# An antibody Fv against the Ras-associating domain of ARAP2

The binder covered a surface of beta strands, flanked by a loop and helices, that mixed hydrophobic and charged side chains. This surface belonged to the Ras-associating domain of human Arf-GAP with Rho-GAP domain, ANK repeat and PH domain-containing protein 2 (ARAP2). All structures and binding outcomes were computed, not measured.

Target: GDLLIEVYVERKEPDCSIIIRISPVMEAEELTNDILAIKNIIPTKGDIWATFEVIENEELERPLHYKENVLEQVLRWSSLAEPGSAYLVVKRFLT

Starting binder: VH: EVTLKESGPALVKPTQTLTLTCTFSGFSPPDLTIFDGWIRQPPGKALEWLANIFFTGNKYYNPSLKNRLTISKDTSKNQVVLTMTNMDPVDTATYYCARLDFLERIVWGQGTMVTVSS VL: DIQMTQSPSSLSASVGDRVTITCLASEDVYDLLAWYQQKPGKAPKLLIYAADKLASGVPSRFSGSGSGTDYTLTISSLQPEDFATYYCQQYRSHLTTFGGGTKVEIK

Modelled complex:
């Protein structure tokens, strides 16, 4: 069934997150687009938005591939040494 | 099957600091919680959210009370602690802890009555 | 901060009546909404979560509906034990706010 996740928008700050329900088949592109819609963000020409996975204690930050399954990625966090160090953030690529 | 129990003083004098502890038991891995939080209810009045602490460690406070509240979590003790400074008789209420997890399960404690009086 | 406006603030109804309570959110809460029943001197009891899903052990006369900003709790045939105050709560935002409550009185 569906799961709840916390997703940050642009920055990992206390006031920059929302709770969202994700389906077992939700792909990263769909999550990105849903967050943009929720925040009423219309991408400016040239902007590339993506969902990034961050694992702070491993100094990892990577964009998810647009077809990547979001739920599968979040469930892998349960096997991390510090699961609370992981989060998702929807943001633009720096250009 | 997770259960929550609030503990703390039943009586606090004005200006004192209240410390409440929520203890969790009966959980099973994987233990992905969205947040743990505190709610209060003055006698005869509506439920009022106080604070939440999220899986990532981020903390959120009711803006009208933010300078008086501190929430923390100790996962090794299965506890969430609320501290509320400068207590006043208007803060007399039943205080509850609650949990929302990633499976959208919502669990409340039974509540603890805190009276603030001289 | 998402404000929850609950109506009516109180109502009286007879046993067997259909009772409807509404919550209006200041912005879309995406079905992340719960309904609670609270009897005097007791902790709140979860009735509905995810806007329309019945919590374990709750009688089927209770149902939730709605989407977006408008949500409804319905009691299809009011029983004497349903005298209580009812609250909605959104858990869409990290500031998880409650409605002001609806007191249901049985004649």
């Amino acid at each position: 069934g569906d799961l709840l996740i916390e997703v940050y928008v642009e920055r990992k700050e206390p006031d920059c997150s929302i709770i969202i329900r994700i389906s077992p088949v939700m792909e990263a592109e769909e999550l990105t687009n849903d967050i943009l819609a929720i925040k009423n963000i219309i991408p400016t020409k040239g902007d590339i938005w993506a969902t990034f996975e961050v694992i702070e204690n491993e100094e990892l930050e990577r964009p998810l591939h647009y077809k990547e399954n979001v739920l599968e990625q979040v469930l892998r966090w349960s096997s991390l040494a510090e699961p609370g160090s992981a989060y998702l953030v929807v943001k633009r690529f720096l250009t | 099957e997770v259960t929550l129990k609030e503990s703390g003083p039943a009586l606090v004098k004005p200006t004192q600091t209240l410390t409440l502890t929520c203890t969790f038991s009966g959980f099973s891995p994987p233990d992905l919680t969205i947040f743990d939080g505190w709610i209060r209810q003055p006698p005869g009045k509506a439920l009022e959210w106080l604070a939440n602490i999220f899986f990532t460690g981020n903390k959120y406070y009711n803006p009208s009370l933010k300078n008086r509240l501190t929430i923390s979590k100790d996962t090794s003790k299965n506890q969430v602690v609320l501290t509320m400074t400068n207590m006043d008789p208007v803060d007399t209420a039943t205080y509850y802890c609650a949990r929302l997890d990633f499976l959208e399960r919502i669990v409340w404690g039974q509540g603890t009555m805190v009276t603030v009086s001289s | 901060d998402i404000q929850m406006t609950q109506s009516p603030s109180s109502l009286s109804a007879s046993v067997g009546d259909r009772v409807t309570i509404t919550c209006l959110a200041s912005e879309d809460v995406y079905d992340l909404l719960a309904w609670y029943q609270q009897k005097p001197g007791k902790a709140p009891k979860l009735l509905i979560y995810a806007a329309d899903k019945l919590a374990s052990g709750v009688p089927s006369r209770f149902s939730g509906s709605g989407s977006g900003t408008d949500y409804t709790l319905t009691i299809s045939s009011l029983q004497p034990e349903d005298f209580a105050t009812y609250y909605c709560q959104q858990y869409r935002s990290h500031l998880t706010t409650f409605g002001g409550g609806t007191k249901v009185e049985i004649k």

Numbering is sequential along each chain.

## The central strands and their edges

The first design swapped light-chain Y to F at position 91, in CDR-L3, and was predicted to engage the target far more strongly. Tyrosine had rested against target L4, whereas phenylalanine only grazed target I19. Elsewhere, heavy-chain L32, I34 and N58 gained contacts with target S78, I5 and P14, respectively, though other contacts lapsed. Removing a hydroxyl beside hydrophobic residues may have let the interface settle better. This became the working design.

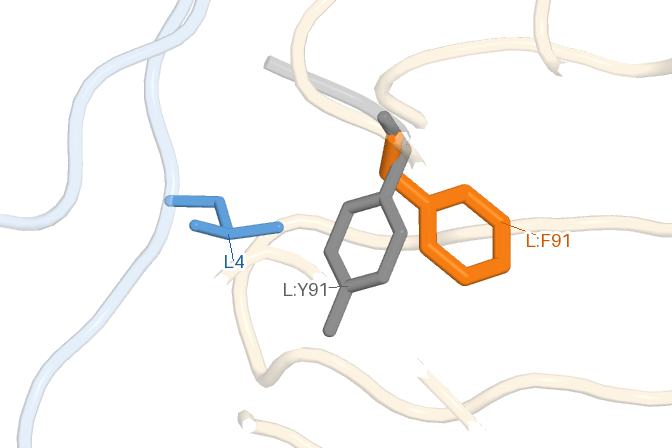
Light-chain Y to F at position 91 near target L4, with the old side chain gray, the new one orange and the target blue. Dashes in these pictures mark polar contacts in a single prediction; a bond that most other predictions lack is treated as absent in the text.

Swapping heavy-chain F to I at position 102, in CDR-H3, was predicted to leave binding about unchanged. Isoleucine lost the ring's contacts with target L71 and L75 but still met L3 and kept the backbone hydrogen bond with L4, suggesting that the extra reach was dispensable. The swap was not kept.

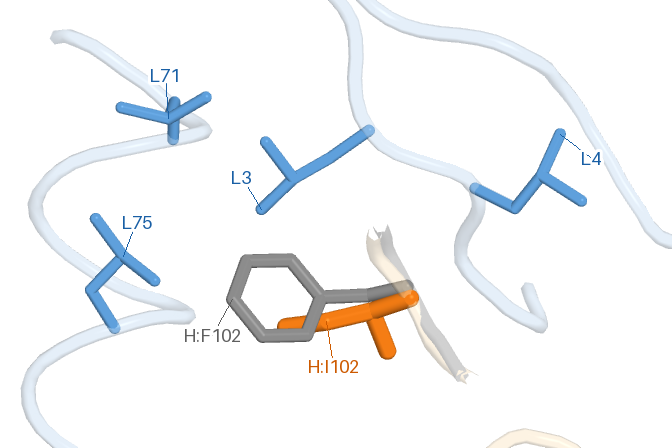
Heavy-chain F to I at position 102, with target L3, L4, L71 and L75.

The next design swapped heavy-chain T to S at position 56, F to I at 102, L to A at 103 and E to D at 104. According to the model, binding was essentially unaffected. Packing against target L3 dwindled, but serine preserved the hydrogen bond to target Y8, and aspartate the salt bridge to target R21. The working design stood.

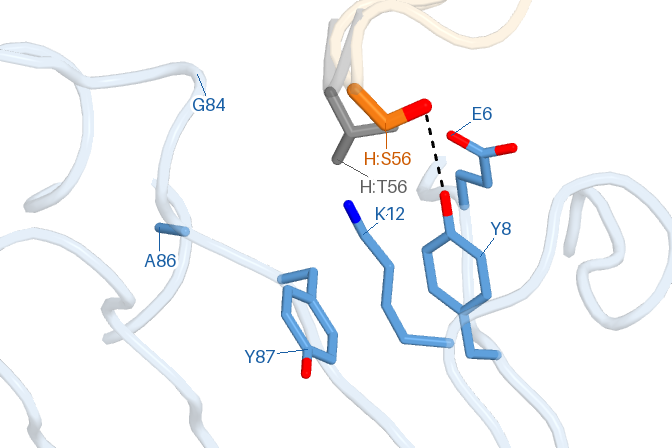
Heavy-chain T to S at position 56, near target E6, Y8 and K12.

Heavy-chain P to G at position 30, F to M at 54 and Y to V at 60, with light-chain H to P at 94, appeared to boost predicted binding. Each gave something up: packing on target L75, packing on I19, a hydrogen bond to P14 and hydrogen bonds to S17, respectively. However, heavy-chain F35 now met target I19, heavy-chain T56 lay against target Y8, and light-chain R92 formed a backbone hydrogen bond with target I19. These gains may have outweighed the losses, and all four swaps were carried forward.

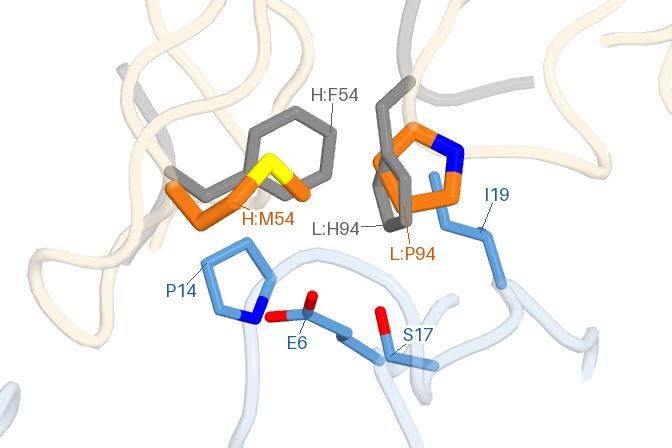
Light-chain H to P at position 94 and heavy-chain F to M at 54, with target E6, P14, S17 and I19.

## The surface under CDR-H2 and CDR-H3

With heavy-chain N to Q at position 58, engagement was expected to be impaired. Asparagine had hydrogen-bonded to target Y8. Glutamine touched target Y8, K12 and P14 without that bond, perhaps because its extra carbon displaced the amide. Asparagine stayed.

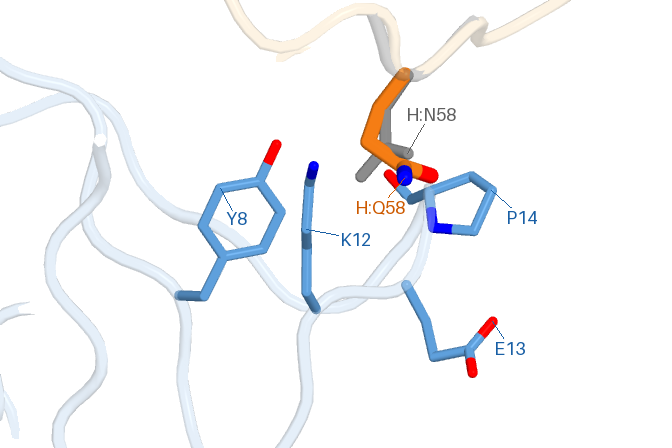
Heavy-chain N to Q at position 58, with target Y8, K12, E13 and P14.

Heavy-chain F to M at position 55, N to H at 58 and V to Y at 60, with light-chain P to R at 94, were predicted to weaken binding greatly. The new residues added contacts, including hydrogen bonds to target P14 and S17, and histidine kept the bond to target Y8. Yet heavy-chain F35 lost target I19, heavy-chain M54 lost target E6, and light-chain Y30 lost target I38. Added bulk may have unseated these residues, though no single swap could be blamed. None was kept.

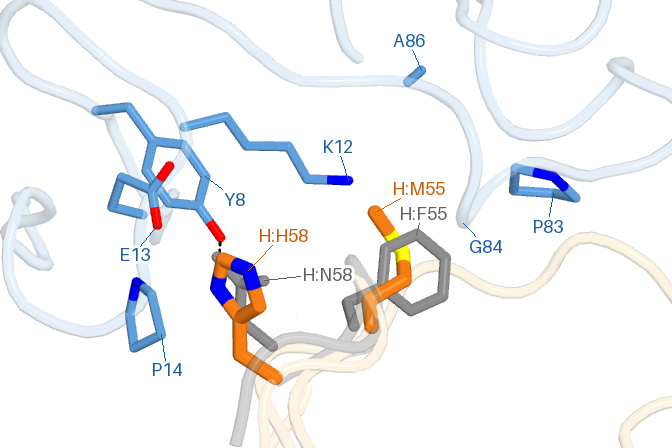
Heavy-chain N to H at position 58 and F to M at 55, near target Y8, P14, P83 and G84.

In the model, heavy-chain L to R at position 103 left binding much the same. Leucine had packed against target L3, which arginine hardly reached, again suggesting that this contact mattered little. Leucine remained.

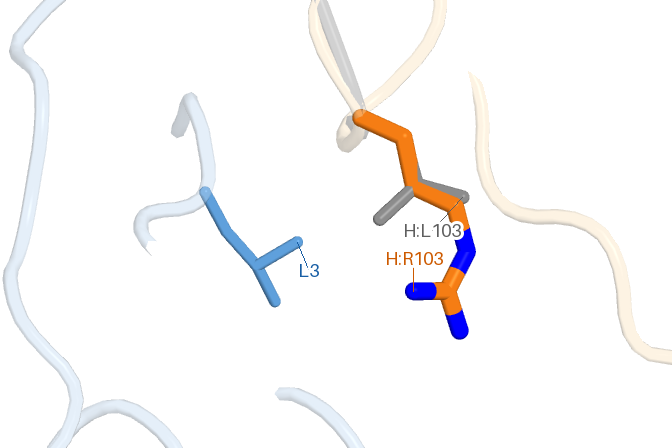
Heavy-chain L to R at position 103, beside target L3.

Heavy-chain I to L at position 34, M to H at 54, K to L at 59 and F to L at 102 appeared to compromise predicted binding severely. The swapped positions kept most of their contacts, which therefore explained little, although heavy-chain F55 shifted from target P83 and G84 to V74. The design was set aside.

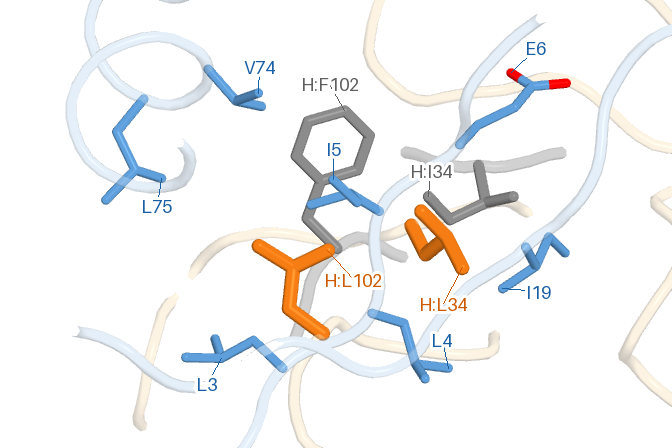
Heavy-chain F to L at position 102 and I to L at 34, near target L3, L4, I5 and I19.

## The light-chain side

With light-chain R to H at position 92 and L to R at 95, engagement was expected to be slightly enhanced. Histidine kept the packing on target I18 and the backbone pairing with I19, adding another hydrogen bond to that backbone. At light-chain position 95, where leucine had made no lasting contact, arginine formed a salt bridge with target D15. Either polar gain could have helped, and both swaps entered the working design.

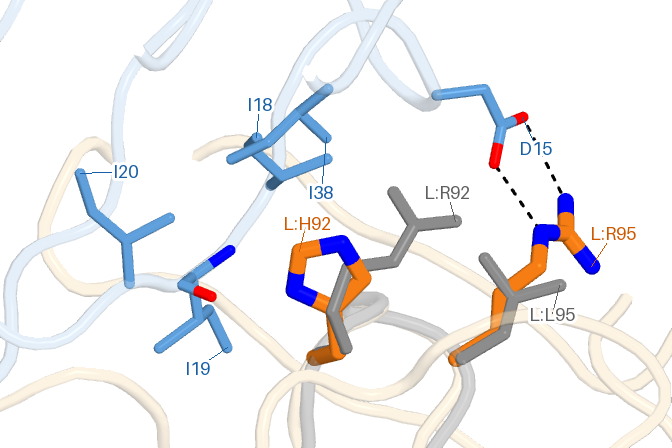
Light-chain R to H at position 92 and L to R at 95, near target D15, I18 and I19.

Light-chain L to F at position 32 and A to Y at 50 were predicted to weaken binding. Both rings reached target R21, and phenylalanine also met target I20, but light-chain H92 lost its added bond to target I19. The larger side chains may have disturbed the neighbouring fit. Neither was kept.

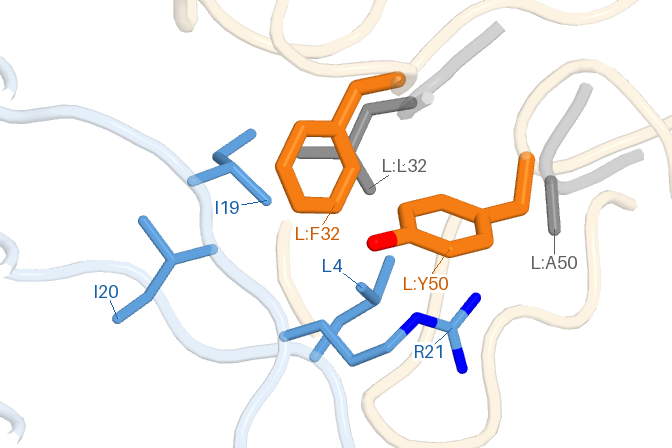
Light-chain L to F at position 32 and A to Y at 50, with target L4, I19, I20 and R21.

## Across the heavy-chain loops

According to the model, heavy-chain N to Q at position 58 with L to E at 103 left binding largely unaffected. Glutamine again lost the hydrogen bond to target Y8, and glutamate only brushed target L3. The cost of glutamine therefore seemed to depend on the surrounding sequence. The working design was unchanged.

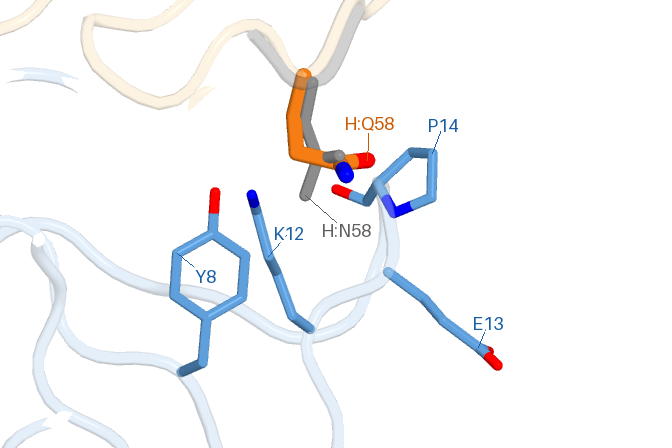
Heavy-chain N to Q at position 58, beside target Y8, K12, E13 and P14.

Heavy-chain L to I at position 32, in CDR-H1, appeared neutral in the predictions. Leucine had lain against target V74, W77 and S78, while isoleucine merely skimmed V74 and L75. Close packing on this helix seemed optional, and the swap was not adopted.

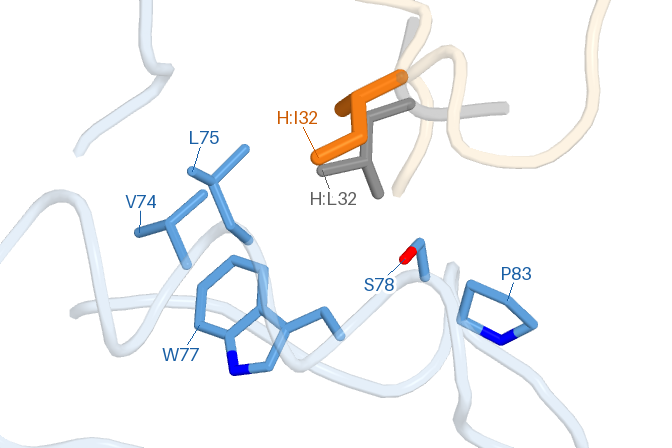
Heavy-chain L to I at position 32, near target V74, L75, W77 and S78.

With heavy-chain G to M at position 30 and M to L at 54, engagement was expected to be preserved. The new methionine reached target L75, and leucine maintained the contact with target E6. Extra helix contact brought no evident net benefit, and neither swap was retained.

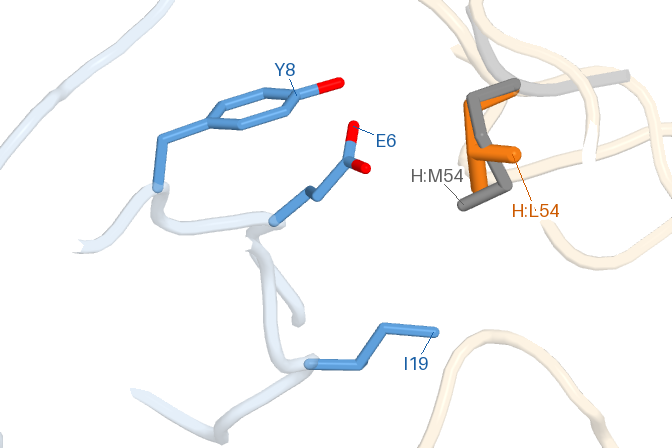
Heavy-chain M to L at position 54, with target E6, Y8 and I19.

Heavy-chain I to M at position 34, F to Q at 55 and K to Y at 59, with light-chain S to I at 93, were predicted to leave binding about unchanged. Methionine held target L4 and I5 but lost I19, glutamine loosened the contact with target P83 and G84, and the other two remained peripheral. These losses seemed tolerable together, and the working design stood.

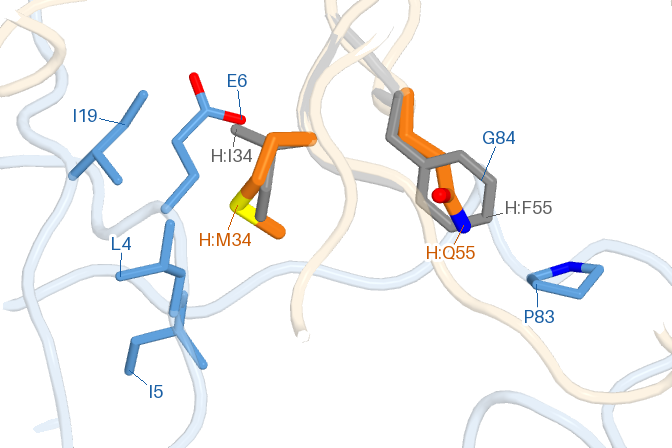
Heavy-chain I to M at position 34 and F to Q at 55, near target L4, I5, I19, P83 and G84.

In the model, heavy-chain E to F at position 104 had little effect on binding. Phenylalanine still met target L4 but could not form the salt bridge to target R21. Light-chain L32 and A50 now packed against that arginine, perhaps compensating. Glutamate stayed.

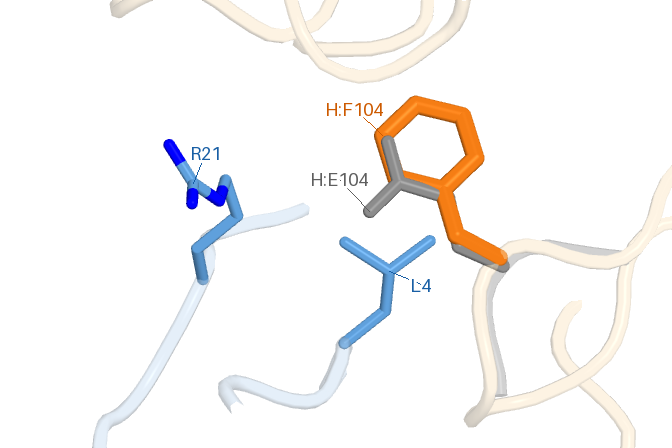
Heavy-chain E to F at position 104, with target L4 and R21.

Heavy-chain F to L at position 102 appeared neutral for predicted binding. Leucine lost the contact with target L3 but retained the backbone bond with target L4. This suggested that the swap alone had not caused the severe loss in the earlier design containing it. It was not carried forward.

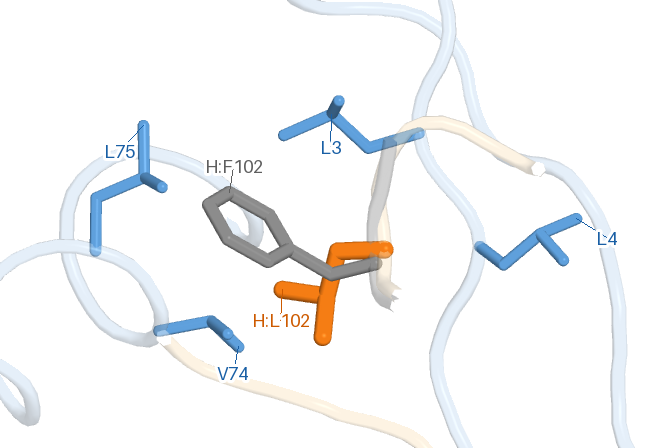
Heavy-chain F to L at position 102, with target L3, L4, V74 and L75.

## The whole interface

The best design carried heavy-chain G30, M54 and V60 with light-chain F91, H92, P94 and R95. It was predicted to bind far better than the start, and its interface was modelled with confidence.

Final binder: VH: EVTLKESGPALVKPTQTLTLTCTFSGFSPGDLTIFDGWIRQPPGKALEWLANIMFTGNKVYNPSLKNRLTISKDTSKNQVVLTMTNMDPVDTATYYCARLDFLERIVWGQGTMVTVSS VL: DIQMTQSPSSLSASVGDRVTITCLASEDVYDLLAWYQQKPGKAPKLLIYAADKLASGVPSRFSGSGSGTDYTLTISSLQPEDFATYYCQQFHSPRTTFGGGTKVEIK

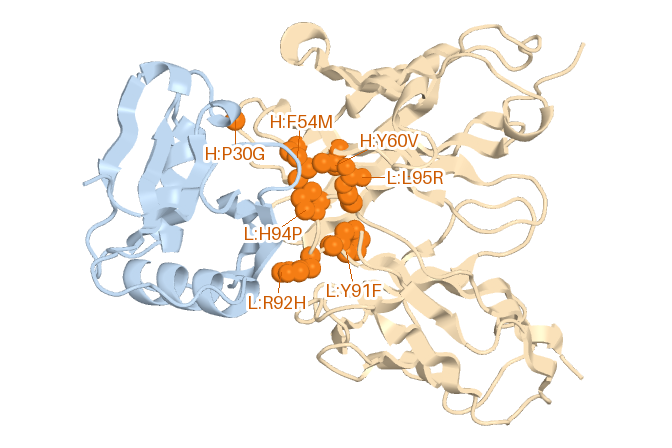
The final complex, with the target pale blue, the binder pale orange and side chains that differ from the start as orange spheres.

The predictions favored a hydrophobic cover over target L4, I5 and I19, supplied by heavy-chain I34, F35 and L100 and light-chain L32. Backbone hydrogen bonds flanked it, from heavy-chain position 102 to target L4 and from light-chain position 92 to target I19. The clearest single preference was phenylalanine over tyrosine at light-chain position 91.

Around this centre, they favored a short amide at heavy-chain position 58 for target Y8, though not in every context. Light-chain H92 and R95, the latter facing target D15, helped slightly as a pair, while the smaller heavy-chain G30, M54 and V60 and light-chain P94 helped as a group. Heavy-chain position 102 accepted several hydrophobic side chains, and 103 and 104 tolerated changes of charge.

The predictions argued against paired aromatics at light-chain positions 32 and 50, and against the combinations that placed histidine at heavy-chain position 54 or 58. Added contacts did not reliably improve predicted binding, especially where neighbouring residues lost theirs.